# Fitting an antibody Fv to an HTH-like domain

The binder covered a largely helical surface of an HTH-like domain-containing protein from Alphaproteobacteria. Lysines and arginines crossed this surface, interspersed with aliphatic and aromatic side chains.

Target sequence: MAFEALVLGLRELHSEAPKGEKVTAIHLFGIRYSAELSTFTMSDLSKIAENAGLSPKYGTEIRKMVRLSRYVEEKIK

Starting Fv: VH: QVQLKQSGAELMKPGASVKISCKATGYTSIGDVIEWVKQRPGHGLEWIGEILLVISDGNYNEKFKGKATLTADTSSNTAYMQLSSLTSEDSAVYYCARGYVDEDDPDKLIDMAFWGQGTSVTVSS VL: DIQLTQSPASLSASVGETVTITCRASGNIMDMLAWYQQKQGKSPQLLVYNANKLLDGVPSRFSGSGSGTQYSLKINSLQPEDFGNYYCQHDFSDPWTFGGGTKLELK

Residues were numbered sequentially along each chain, without an antibody numbering scheme. All structures and binding outcomes here were computed, not measured. Each trial mutated the best design so far, called the baseline, and was compared with it.

## The heavy CDR2 and light-chain loops

In the first trial, heavy Asp57Asn with light Asn50Tyr was predicted to leave binding about unchanged. Asn57 gave up the aspartate's salt bridges to target Arg67 and Arg70 but still hydrogen-bonded to Arg67. The larger Tyr50 lay against target Pro56 as well as Lys57. Either the mutations offset each other or neither mattered much, and neither was kept.

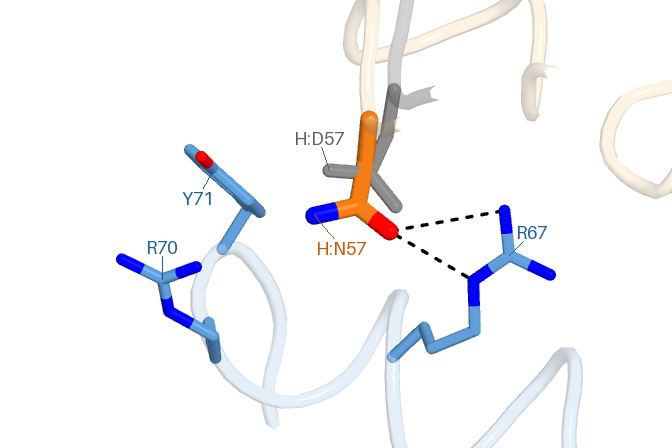
Heavy Asp57Asn is shown near target Arg67, Arg70 and Tyr71, with the old side chain gray, the new one orange and target residues blue. These views use one predicted model apiece and draw its polar contacts as dashes; the description keeps to bonds found in a majority of the models.

Heavy Ile55Asn with light Ser93Val gave what was likely a far poorer binder than the baseline. Ile55 had rested on target Leu68 and Tyr71, while Ser93 only grazed target Met42. The mutant could not be placed reliably on the target, so its contacts were unknown. Putting a polar amide on a hydrophobic patch was a plausible cause, although the valine could not be excluded.

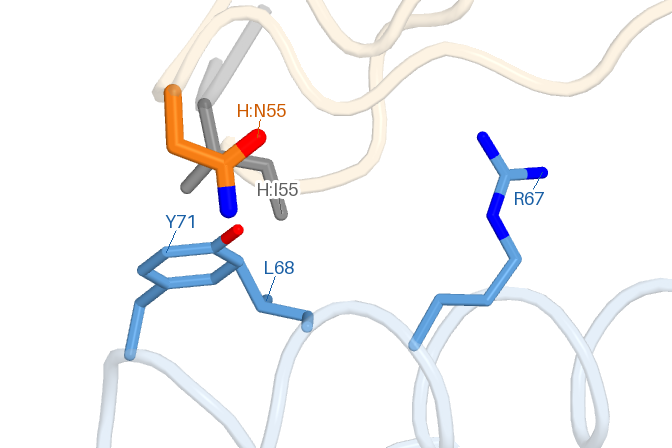
Heavy Ile55Asn is shown with target Arg67, Leu68 and Tyr71.

For heavy Glu50Gly with light Asp94Glu, the computed verdict was neutral. Glycine removed the packing and salt bridge that Glu50 had made with target Arg67, while Glu94 preserved the salt bridge to target Arg63 and added packing. Heavy Asn59 came to lie against Arg67, and heavy Asp57 reached target Tyr71, which may have compensated. The baseline stayed as it was.

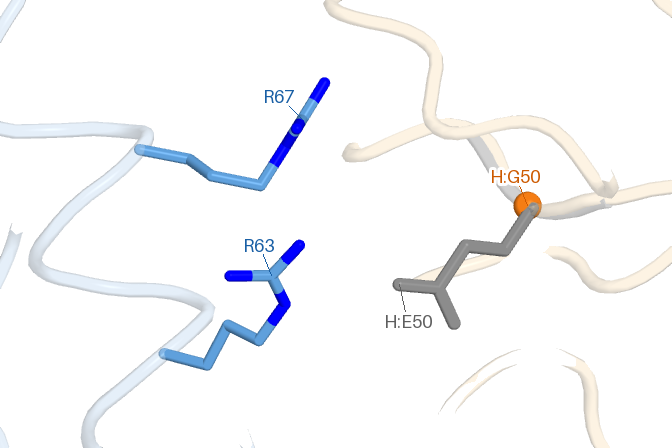
Heavy Glu50Gly is shown with target Arg63 and Arg67.

Heavy Ser29Asn with light Phe92Lys yielded a looser predicted binder. Heavy position 29 merely brushed target His27 in either form. Phe92, however, had packed against target Ser43, and lysine scarcely reached it. Losing the ring and adding positive charge near an already basic surface seemed the likelier explanation, though the pair was not separated.

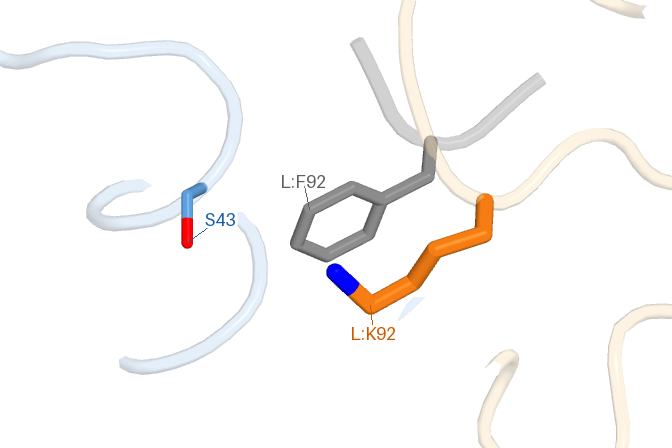
Light Phe92Lys is shown with target Ser43.

## Around target Lys64 and Leu68

Our model estimated that heavy Asp32Pro diminished binding. Neither residue made a lasting contact with the target, but the neighbors in CDR1 suffered: heavy Ile30 left target Leu68, and the backbone of heavy Gly31 lost its hydrogen bond to target Lys64. Proline restricts backbone geometry and lacks an amide hydrogen, so it probably acted by reshaping the loop.

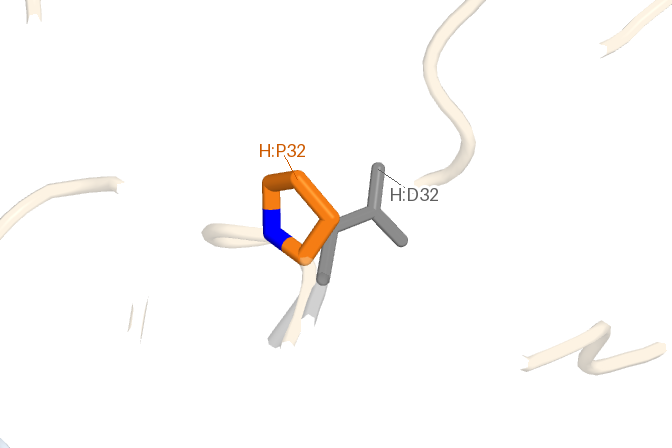
Heavy Asp32Pro is shown with no target residue near enough to draw.

Heavy Leu52Ser with light Phe92Met was predicted to weaken binding. Leu52 had covered target Arg67 and Leu68, whereas the small, polar serine held no steady contact. Met92 traded packing on target Ser43 for glancing contact with Met42 and Ser46. Farther away, heavy Asp111 lost its salt bridge to target Lys57. Both mutations removed packing, so either could have been responsible.

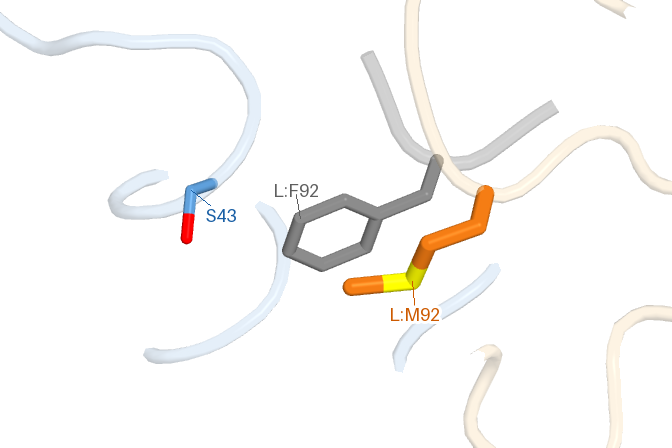
Light Phe92Met is shown with target Ser43.

Heavy Ile55Leu with heavy Asp104Phe likely made a poorer binder than the baseline. Leucine still lay on target Leu68 and Tyr71, although nearby heavy Ile30 and Leu52 lost packing. In CDR3, Asp104 had packed on target Lys19 and hydrogen-bonded to the backbone of Gly20. Phenylalanine, whose ring cannot make that bond, only rested on Gly20. The cost could have arisen in either loop, and the starting design remained the baseline.

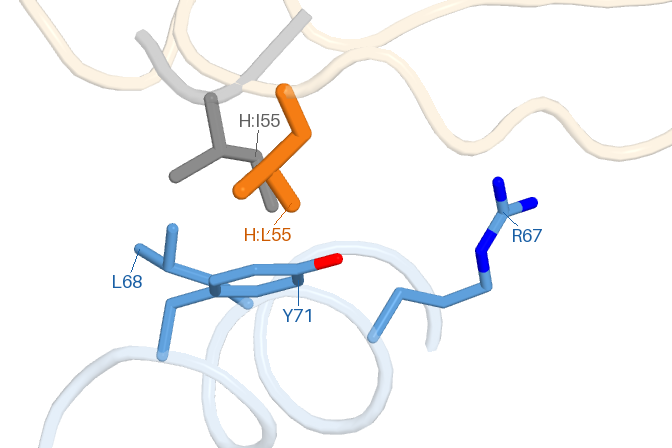
Heavy Ile55Leu is shown with target Arg67, Leu68 and Tyr71.

## Around target Pro56 and Lys57

For heavy Leu109Ile, the predicted verdict was favorable. Leucine had packed on target Lys57, Tyr58 and Glu61. Isoleucine kept Lys57 and Tyr58, while heavy Val101 took up the contact with Glu61. Branching closer to the backbone may have let CDR3 settle differently, but the contacts did not clearly explain the gain. Ile109 entered the baseline.

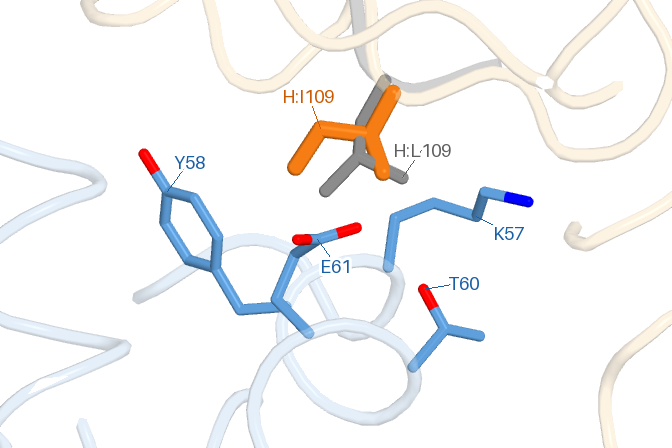
Heavy Leu109Ile is shown with target Lys57, Tyr58, Thr60 and Glu61.

Light Met32Tyr yielded a predicted binder equivalent to the baseline. Methionine had lain on target Pro56 and Lys57. Tyrosine extended this packing to Met42 and Ser46 and hydrogen-bonded to Ser46 and the Pro56 backbone. Meanwhile, light Met30 lost its hold on target Glu50 and Pro56. That loss, or the cost of stripping water from a hydroxyl, may have cancelled the gains, and the mutation was set aside.

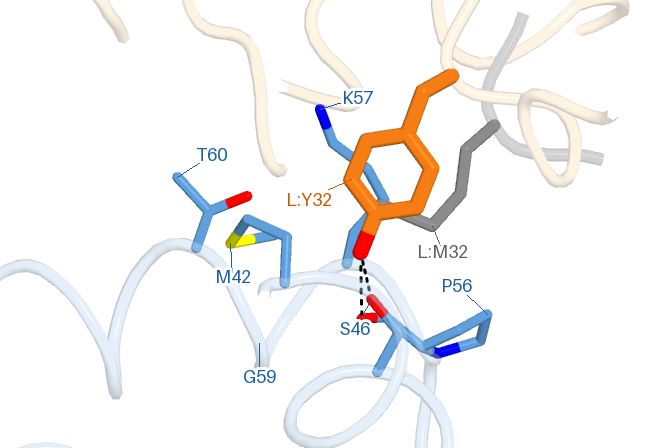
Light Met32Tyr is shown with target Met42, Ser46, Pro56 and Lys57.

## The Arg67 helix and the Lys57 patch

Our model estimated that heavy Asp57Gln with light Asp94Asn reduced binding. Gln57 hydrogen-bonded to target Arg67 but could not form salt bridges to it or Arg70. Asn94 lost the salt bridge to target Arg63 and found no stable replacement, and heavy Glu50 also lost a salt bridge to Arg63. Because an amide at heavy 57 had been tolerated earlier, the uncompensated Arg63 was the stronger suspect.

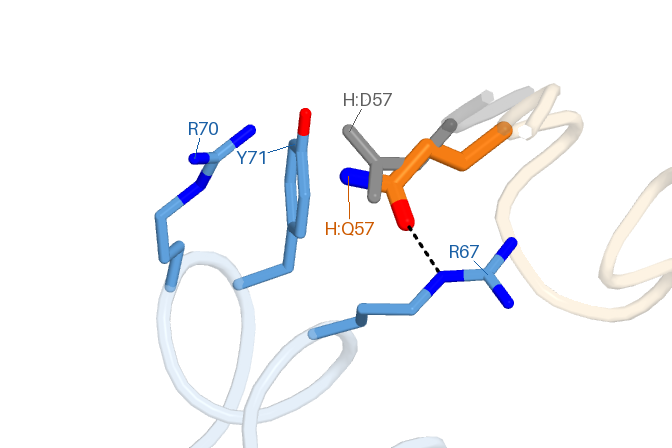
Heavy Asp57Gln is shown with target Arg67, Arg70 and Tyr71.

Heavy Gly58Pro with light Met32Phe was predicted to strengthen binding. Contacts changed little: heavy position 58 still only skimmed target Arg67, and Phe32 sat on target Pro56 and Lys57 as methionine had. Proline may have stiffened CDR2, or the ring may have offered a firm nonpolar face without tyrosine's hydroxyl. The credit could not be divided, and both mutations were carried forward.

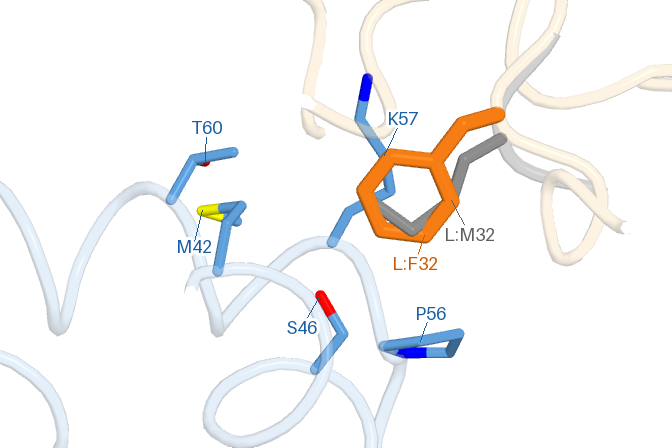
Light Met32Phe is shown with target Met42, Ser46, Pro56, Lys57 and Thr60.

Heavy Val33Leu with heavy Leu52Phe gave what was likely a better binder than the baseline. Leu33 stayed on target Lys64. In this baseline Leu52 had packed only on target Arg67, whereas phenylalanine spanned Lys64, Arg67 and Leu68. Lysine and arginine have long hydrocarbon stems, so larger nonpolar residues plausibly covered this stretch better. Heavy Asp57 lost its bonds to Arg67 and rested on target Tyr71 instead. Both mutations joined the baseline.

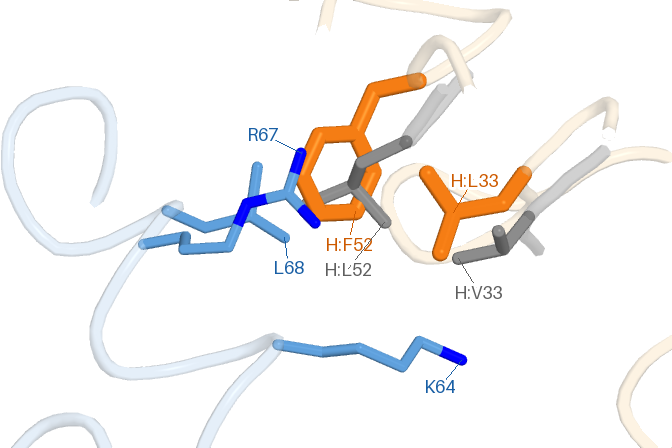
Heavy Leu52Phe and Val33Leu are shown with target Lys64, Arg67 and Leu68.

For heavy Asp57Pro, the computed verdict was neutral. Proline retained the packing on target Tyr71 and added Leu68, which heavy Ile55 relinquished. One nonpolar contact thus replaced another, and the result suggested that this baseline did not need a charge at heavy 57. The aspartate was retained.

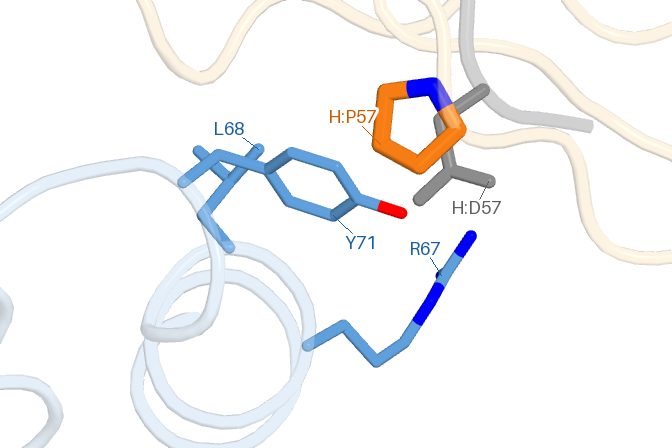
Heavy Asp57Pro is shown with target Arg67, Leu68 and Tyr71.

Heavy Phe52Ile with light Phe32Asn yielded a much looser predicted binder. Ile52 kept only target Arg67, abandoning Lys64 and Leu68. Phe32 had by then also reached target Met42, but Asn32 touched only Lys57, leaving Met42 and Pro56. Heavy Asp57 regained its bonds to Arg67 without rescuing the design. Lost packing at both sites probably explained the drop, in unknown shares.

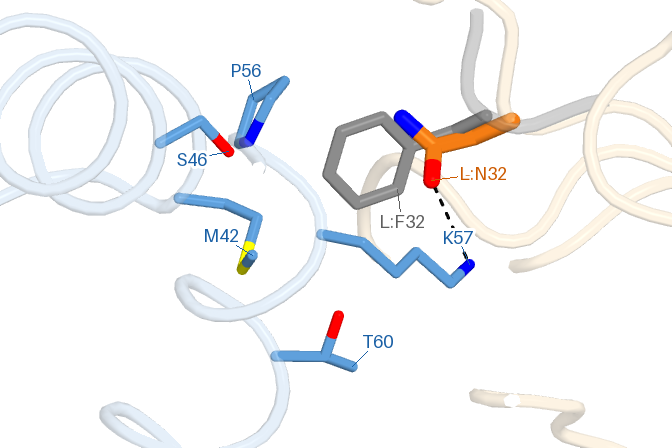
Light Phe32Asn is shown with target Met42, Ser46, Pro56, Lys57 and Thr60.

Our model estimated that heavy Ile109Asn did not appreciably change binding. Isoleucine in this baseline packed on target Lys57, Tyr58 and Glu61. Asparagine kept the Lys57 packing and hydrogen-bonded to Glu61, apparently exchanging nonpolar contact for a polar one of similar worth. Hydrophobicity alone therefore seemed not to govern this position. Ile109 remained.

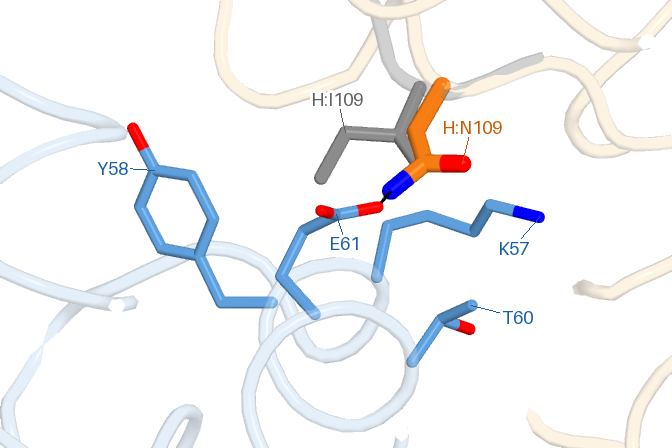
Heavy Ile109Asn is shown with target Lys57, Tyr58, Thr60 and Glu61.

## The complete interface

The best design carried heavy Val33Leu, Leu52Phe, Gly58Pro and Leu109Ile, together with light Met32Phe. It was predicted to bind far better than the starting Fv, with a confidently modelled interface.

Final Fv: VH: QVQLKQSGAELMKPGASVKISCKATGYTSIGDLIEWVKQRPGHGLEWIGEIFLVISDPNYNEKFKGKATLTADTSSNTAYMQLSSLTSEDSAVYYCARGYVDEDDPDKIIDMAFWGQGTSVTVSS VL: DIQLTQSPASLSASVGETVTITCRASGNIMDFLAWYQQKQGKSPQLLVYNANKLLDGVPSRFSGSGSGTQYSLKINSLQPEDFGNYYCQHDFSDPWTFGGGTKLELK

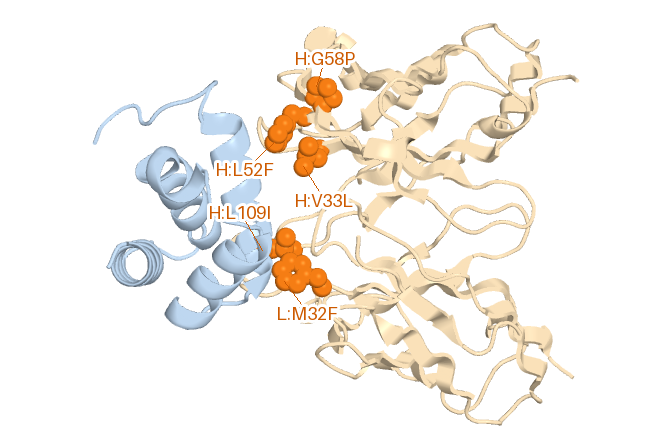
The whole final complex is shown with the target pale blue, the binder pale orange and side chains that differ from the start as orange spheres.

The predictions favored broad nonpolar coverage of two target patches. Lys64, Arg67, Leu68 and Tyr71 were covered by heavy Leu33, Phe52 and Ile55, while Met42, Ser43, Pro56 and Lys57 lay under light Phe32 and Phe92. Much of this evidence came from paired mutations, so individual preferences remained inferences.

Polar contacts completed the modelled interface. Light Asp91 and heavy Asp111 paired with target Lys57, and an acid at light 94 met target Arg63. Heavy Glu103, never varied, hydrogen-bonded to the backbone from target Lys22 to Thr24, and heavy Asp104 bonded to target Gly20. The acids at heavy 50 and 57 appeared more dispensable, and heavy 109 accepted isoleucine or asparagine.

The predictions argued against small or polar residues at heavy 52 and 55, asparagine at light 32, proline at heavy 32, and giving up the ring at light 92 or the acids at light 94 and heavy 104. Overall, they favored snug hydrophobic side chains on the target's nonpolar patches and the stems of its basic residues, with carboxylates placed at Lys57 and Arg63.